The target is an autophagy-related protein from Pentapetalae: MSSFKNEFSYEERLEESRDIIAKYPDRVPVIAERYSKTDLPEMEKKKFLVPRDMSVGQFIHILSIRLHLTPGKALFVFVENTLPQTASLMDTVYESFKDEDGFLYMSYSSEKTFGYADIQIHGH

The starting antibody Fv, with its heavy and light chains each numbered sequentially, is: VH: QVQLVQSGAEVKKPGASVKVSCKASGYDFTKYWMNWVRQAPGQGLEWMGDIGGRSGRTQYDKKFQGRVTMTRDTSISTAYMELSRLRSDDTAVYYCARIVFGFSNKEEEDVWGQGTTVTVSS VL: DIQMTQSPSFLSASVGDRVTITCRASQGIFKYLAWYQQKPEKAPKRLIYAASNLESGVPSRFSGSGSGTEFTLTISSLQPEDFATYYCQQSFVGVLTFGQGTKLEIK

Every structure and outcome here is a computed prediction, and none has been checked in the lab.

We begin with heavy R54->G / heavy G102->L, in CDR-H2 and CDR-H3. The model cannot place the starting design reliably, so we can't say what either residue touches. The pair is expected to hurt, and the start remains our incumbent, the best design so far. The variant loses a charge and swaps flexibility between two loops, but its placement is uncertain too, so no contact explains the result.

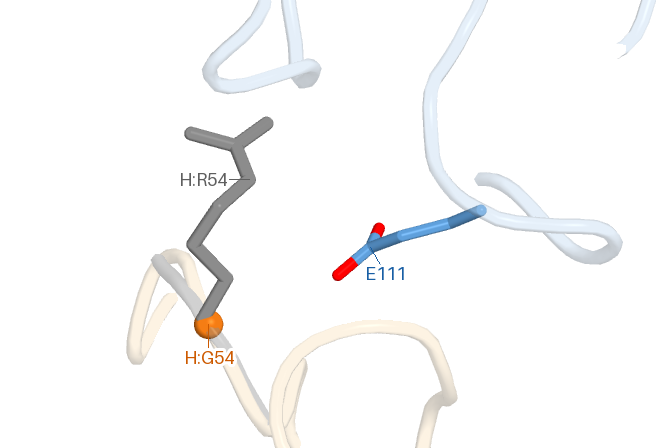
Heavy R54->G near target E111, with the old binder laid onto the new pose, the old side chain in gray, the new in orange and target residues in blue. Each close-up shows one of several predicted models, with close polar atoms joined by dashes; the text follows the consensus of the predictions, so the two can differ.

Next comes heavy D50->R / heavy S55->Y, both in CDR-H2 and again without known partners. By the model, this variant is less likely to bind, and we set it aside. With no dependable pose, we can't tell whether the reversed charge or the added ring is responsible.

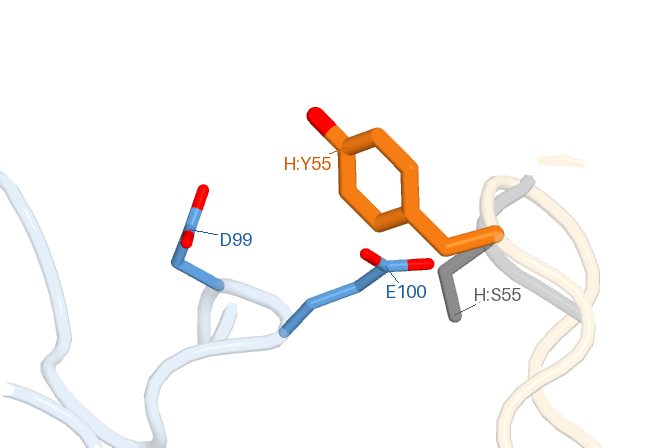
Heavy S55->Y near target D99 and E100, with the old binder laid onto the new pose.

The third trial, heavy F101->T / light F92->E, takes an aromatic ring out of each CDR3, where the contacts are likewise unknown. The predicted chance of binding hardly moves, and the incumbent stays. Since neither design settles on the target, this says little about what those rings could do in a formed interface.

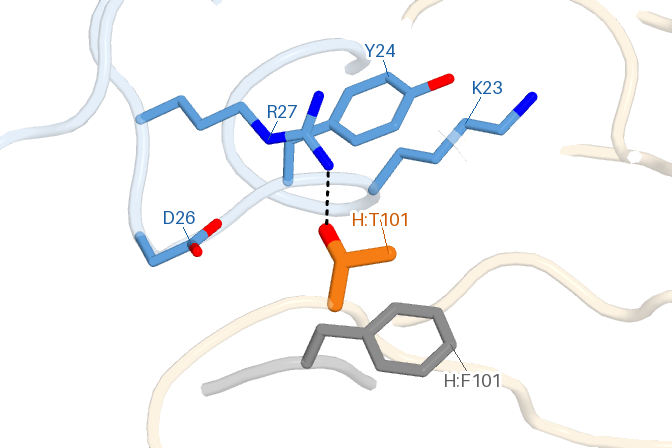
Heavy F101->T with target K23, Y24, D26 and R27.

Now take heavy W33->R / light Y32->F, which puts a charge in CDR-H1 and removes a hydroxyl from CDR-L1. Neither old residue has a partner we can trust. Together the edits are expected to hurt, so we keep neither. The pose is still unresolved, and so is the reason.

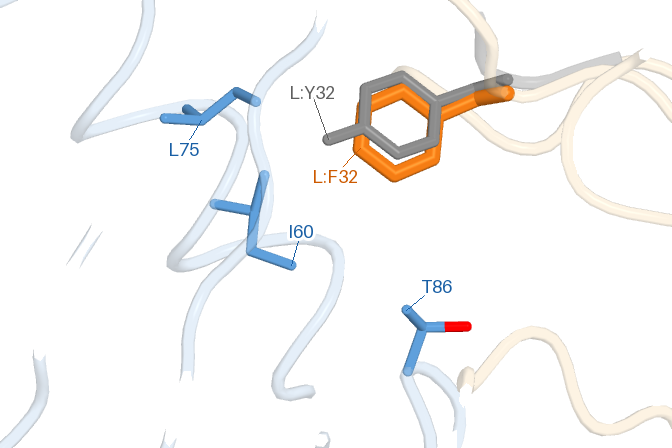
Light Y32->F near target I60, L75 and T86, with the old binder laid onto the new pose.

The fifth trial is light Y32->P / light V93->E, in CDR-L1 and CDR-L3 of that same unplaced start. This design is more likely to bind, by the model, and becomes the incumbent. We now have a pose to read: light P32 rests against target R27 and P51, while light E93 forms salt bridges with target K45 and R66. Proline may shape the loop to fit, and glutamate plausibly suits the basic patch better than valine, but we can't divide the credit.

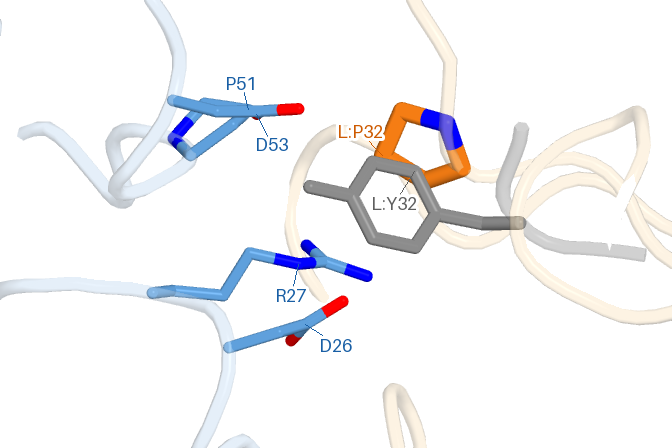
Light Y32->P with target D26, R27, P51 and D53.

From there we try light F30->K / light P32->V, both in CDR-L1. The phenylalanine lies on target P51, D53 and M54, and the proline on target R27 and P51. These edits are expected to hurt badly, and we drop them. The model no longer finds a reliable pose. Lysine may be a poor cover for that partly nonpolar surface, valine may release a useful constraint on the backbone, or both.

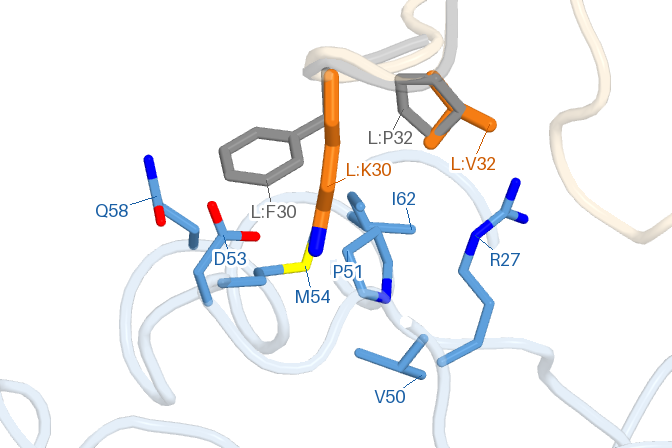
Light F30->K / light P32->V, laid onto the earlier design's pose, with target residues including R27, P51, D53 and M54.

Trial seven is a single edit in CDR-L3, light G94->E. The glycine makes a backbone hydrogen bond to target Y24. By the model, binding becomes far more likely, and we carry the edit forward. Light E94 forms a salt bridge with target K47 and leans on target L49, both in a strand. Those contacts probably outweigh having the negative target E16 nearby. The whole pose also shifts, so the benefit may not all be local. Light Q27 reaches target R66, heavy W33 trades a hydrogen bond to the backbone of target D19 for contact with target A22, and heavy V100 and F103 leave target P25.

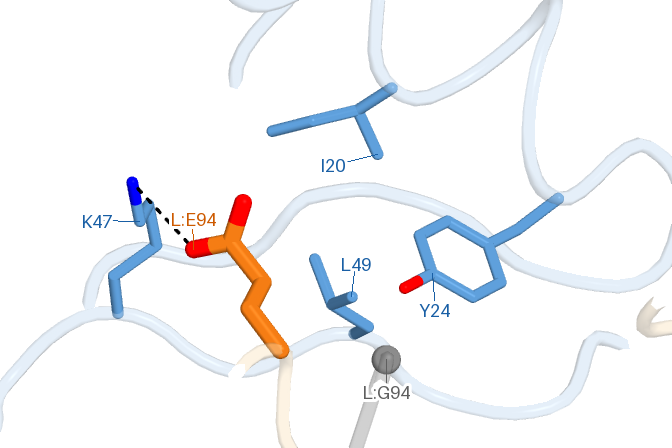
Light G94->E with target I20, Y24, K47 and L49.

Then we have heavy S55->K / light F30->W. The serine only grazes target D19, while the phenylalanine now covers target P51, M54 and Q58. The combination is expected to help, giving us a new incumbent. Light W30 keeps those partners and adds target D53, although light K31 loses its salt bridge to that residue. Heavy K55 lies against target E15, and heavy R54 gains a salt bridge to target E15 and a backbone hydrogen bond to target D19. The broader ring and the extra positive charge beside an acidic helix are both plausible contributors.

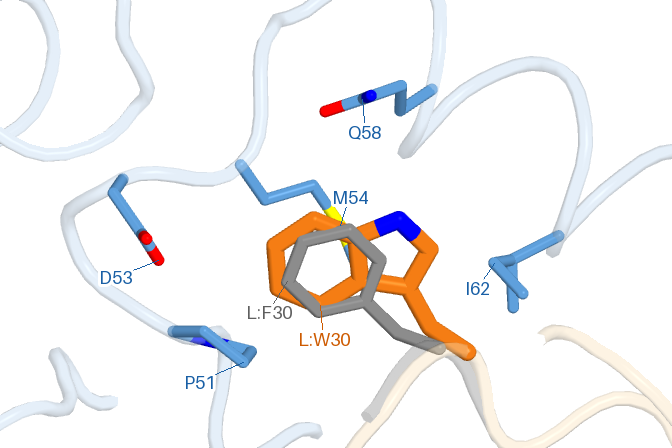
Light F30->W with target P51, D53, M54, Q58 and I62.

Consider heavy R54->N / heavy F101->M. The arginine holds target E15 and D19, as we just saw, and the phenylalanine sits against target K23 and Y24. The model makes this variant less likely to bind, so the incumbent stands. Heavy N54 finds no lasting partner, and heavy M101 keeps only target Y24. Among the changes elsewhere, heavy K55 pairs with target D19, while light S91 loses a hydrogen bond to target R27. Either the missing charge or the missing ring could account for the setback.

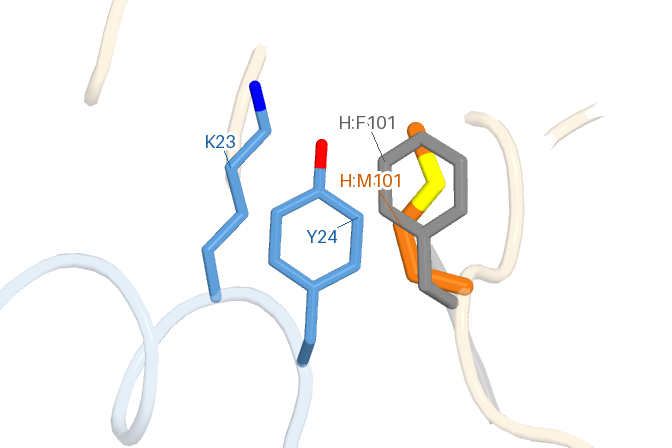
Heavy F101->M with target K23 and Y24.

In trial ten, heavy D50->Q replaces an aspartate that forms a salt bridge with target K23. The variant is far less likely to bind, by the model, and is discarded. Its placement becomes uncertain altogether. Glutamine can make hydrogen bonds but carries no charge, which suggests that this ion pair anchors the interface.

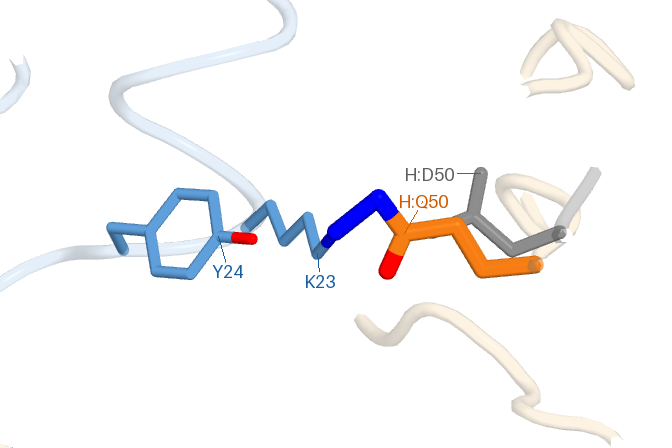
Heavy D50->Q with target K23 and Y24.

What about heavy W33->R on its own? In the incumbent, this tryptophan lies across target D19, A22 and K23, along a helix. The edit is expected to hurt severely, and we leave it behind. No trustworthy pose survives. A broad ring probably suits the alanine and the lysine's hydrocarbon stem, whereas arginine gives up that surface and brings a like charge toward target K23.

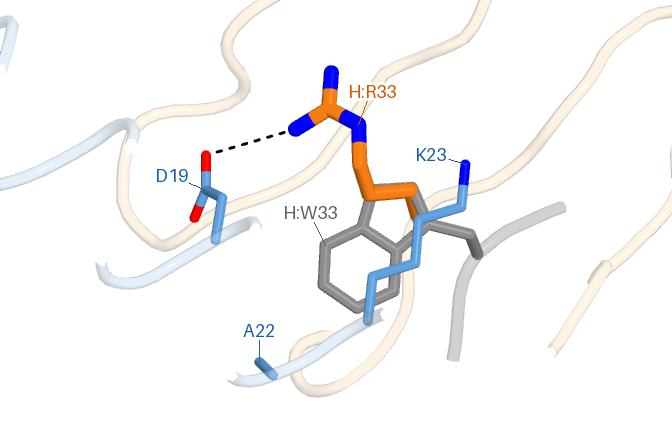
Heavy W33->R with target D19, A22 and K23.

Back in CDR-L1, light G28->S alters a residue whose backbone hydrogen-bonds to target R66. The edit is expected to make little difference, so we keep glycine. Serine makes the same bond, which makes sense for a contact that needs no side chain.

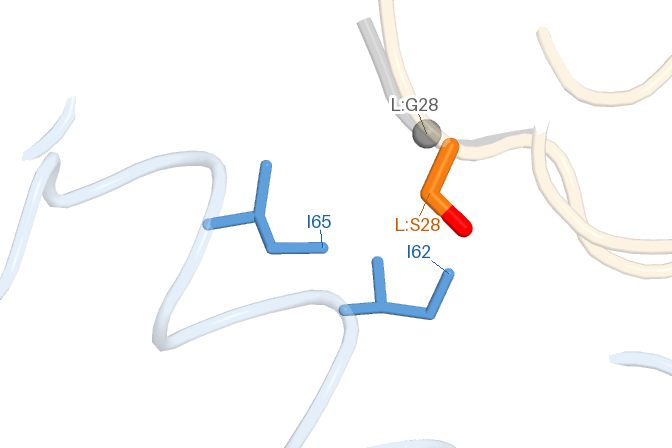
Light G28->S with target I62 and I65.

Trial thirteen is heavy R57->I, in CDR-H2. The arginine rests on target E16 and forms a salt bridge with target D19. Binding becomes much less likely, by the model, and the arginine stays. Isoleucine only brushes target D19, and the losses spread: heavy W33 leaves that aspartate, and heavy R54 loses its bonds to target E15 and D19. New contacts from heavy K55 to target D19 and light W30 to target I62 don't make up for it. A long, positive side chain here seems to hold the loop against the acidic helix.

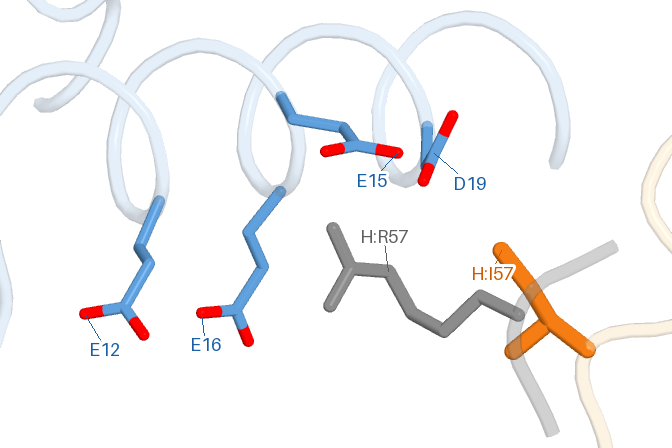
Heavy R57->I with target E12, E15, E16 and D19.

We turn to heavy W33->R / heavy G102->F. The tryptophan covers target D19, A22 and K23, and the glycine just reaches target D26. This pair is expected to hurt a great deal and is not kept. Once again the model can't position the antibody with confidence. Since heavy W33->R does that alone, it is probably sufficient cause, and the added phenylalanine offers no rescue.

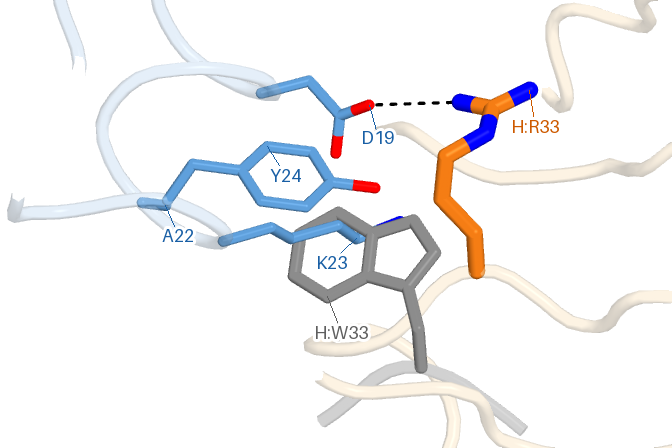
Heavy W33->R with target D19, A22, K23 and Y24.

Heavy R57->H / light E93->Y exchanges a charged residue on each chain for a ring. The arginine engages target E16 and D19, while the glutamate lies against target K45 and pairs with target R66. By the model, the result is far less likely to bind, leaving the incumbent in place. Heavy H57 scarcely reaches target D19, and light Y93 settles on target F48. Both salt bridges are gone, as is the one from heavy R54 to target E15, and light Q27 and F92 stop packing against target R66. Lost charge pairing is the likely cause, though the light edit's own share is unknown.

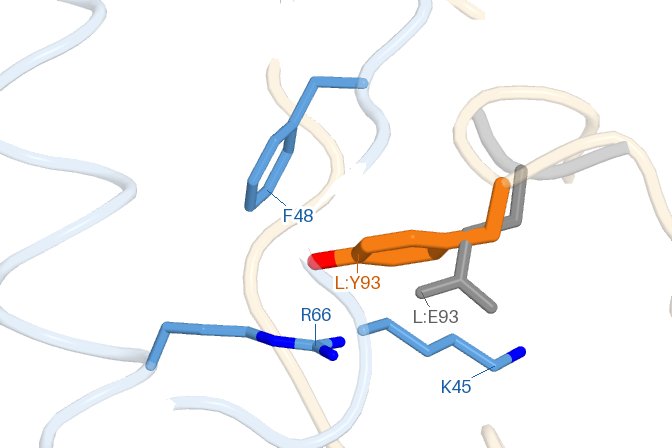
Light E93->Y with target K45, F48 and R66.

With heavy F103->Y / light W30->Y, two rings become tyrosines. The phenylalanine, in CDR-H3, contacts target D26, and the tryptophan spans target P51, D53, M54 and Q58. The model finds this design about as likely to bind, and the incumbent holds. Heavy Y103 only skims target D26. Light Y30 gives up target Q58 but keeps the rest and adds a hydrogen bond to target D53. Small gains and losses may be cancelling.

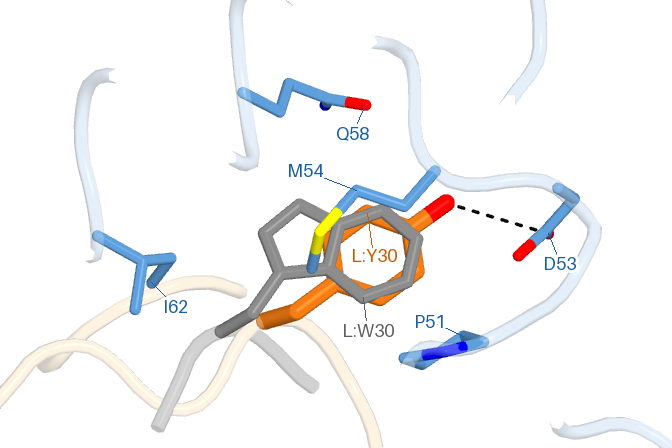
Light W30->Y with target P51, D53, M54, Q58 and I62.

Trial seventeen, heavy G102->Y, puts a large ring where glycine makes glancing contact with target D26. It is expected neither to help nor to hurt appreciably, and glycine stays. Tyrosine touches that aspartate just as lightly, so the position seems to have room for bulk but little use for it. That fits our reading that heavy W33->R drives the loss when paired with heavy G102->F.

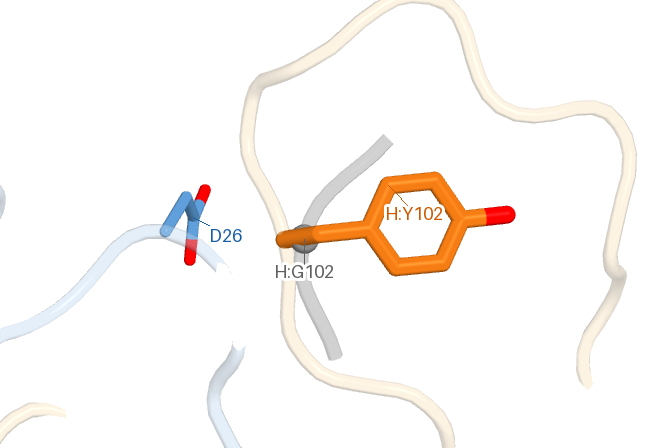
Heavy G102->Y with target D26.

The best design of the series is therefore the one from trial eight, carrying heavy S55->K / light F30->W / light Y32->P / light V93->E / light G94->E. By the model, it is far more likely to bind than the start, and its interface is predicted with confidence.

Its sequence is: VH: QVQLVQSGAEVKKPGASVKVSCKASGYDFTKYWMNWVRQAPGQGLEWMGDIGGRKGRTQYDKKFQGRVTMTRDTSISTAYMELSRLRSDDTAVYYCARIVFGFSNKEEEDVWGQGTTVTVSS VL: DIQMTQSPSFLSASVGDRVTITCRASQGIWKPLAWYQQKPEKAPKRLIYAASNLESGVPSRFSGSGSGTEFTLTISSLQPEDFATYYCQQSFEEVLTFGQGTKLEIK

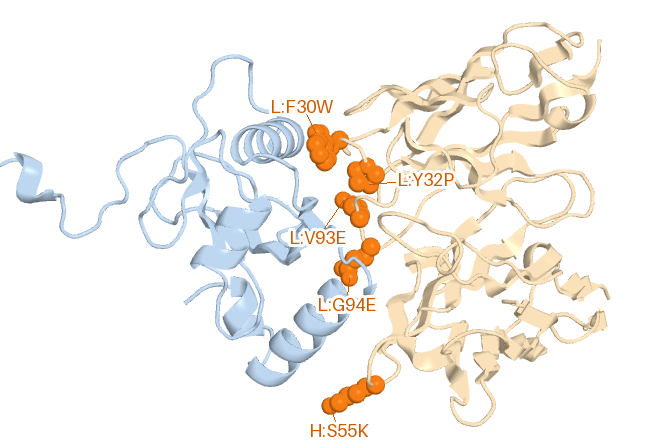
The whole final complex, with the target in pale blue, the binder in pale orange and side chains that differ from the start as orange spheres.

So what does this target want from a binder? Along the helix bearing target E15, E16, D19 and K23, the predictions favor matched charges around an aromatic ring. Single edits make the clearest case for arginine at heavy 57, aspartate at heavy 50 and tryptophan at heavy 33. Paired edits give less direct support to positive residues at heavy 54 and 55 and phenylalanine at heavy 101.

On the light chain, the predictions favor an acidic CDR-L3, most clearly glutamate at light 94 facing target K47, with another at light 93 facing target R66. Beside them, light S91 and F92 hydrogen-bond to target R27, and the phenylalanine rests on target F48, I62 and R66. Around target P51, the favored design has an aromatic ring at light 30 and proline at light 32, though neither is tested alone.

Serine at light 28 and tyrosine at heavy 102 bring no predicted gain. What the predictions warn against is removing the charges that pair with target D19 and K23, putting arginine in place of heavy W33, or giving up the CDR-L1 ring and proline together.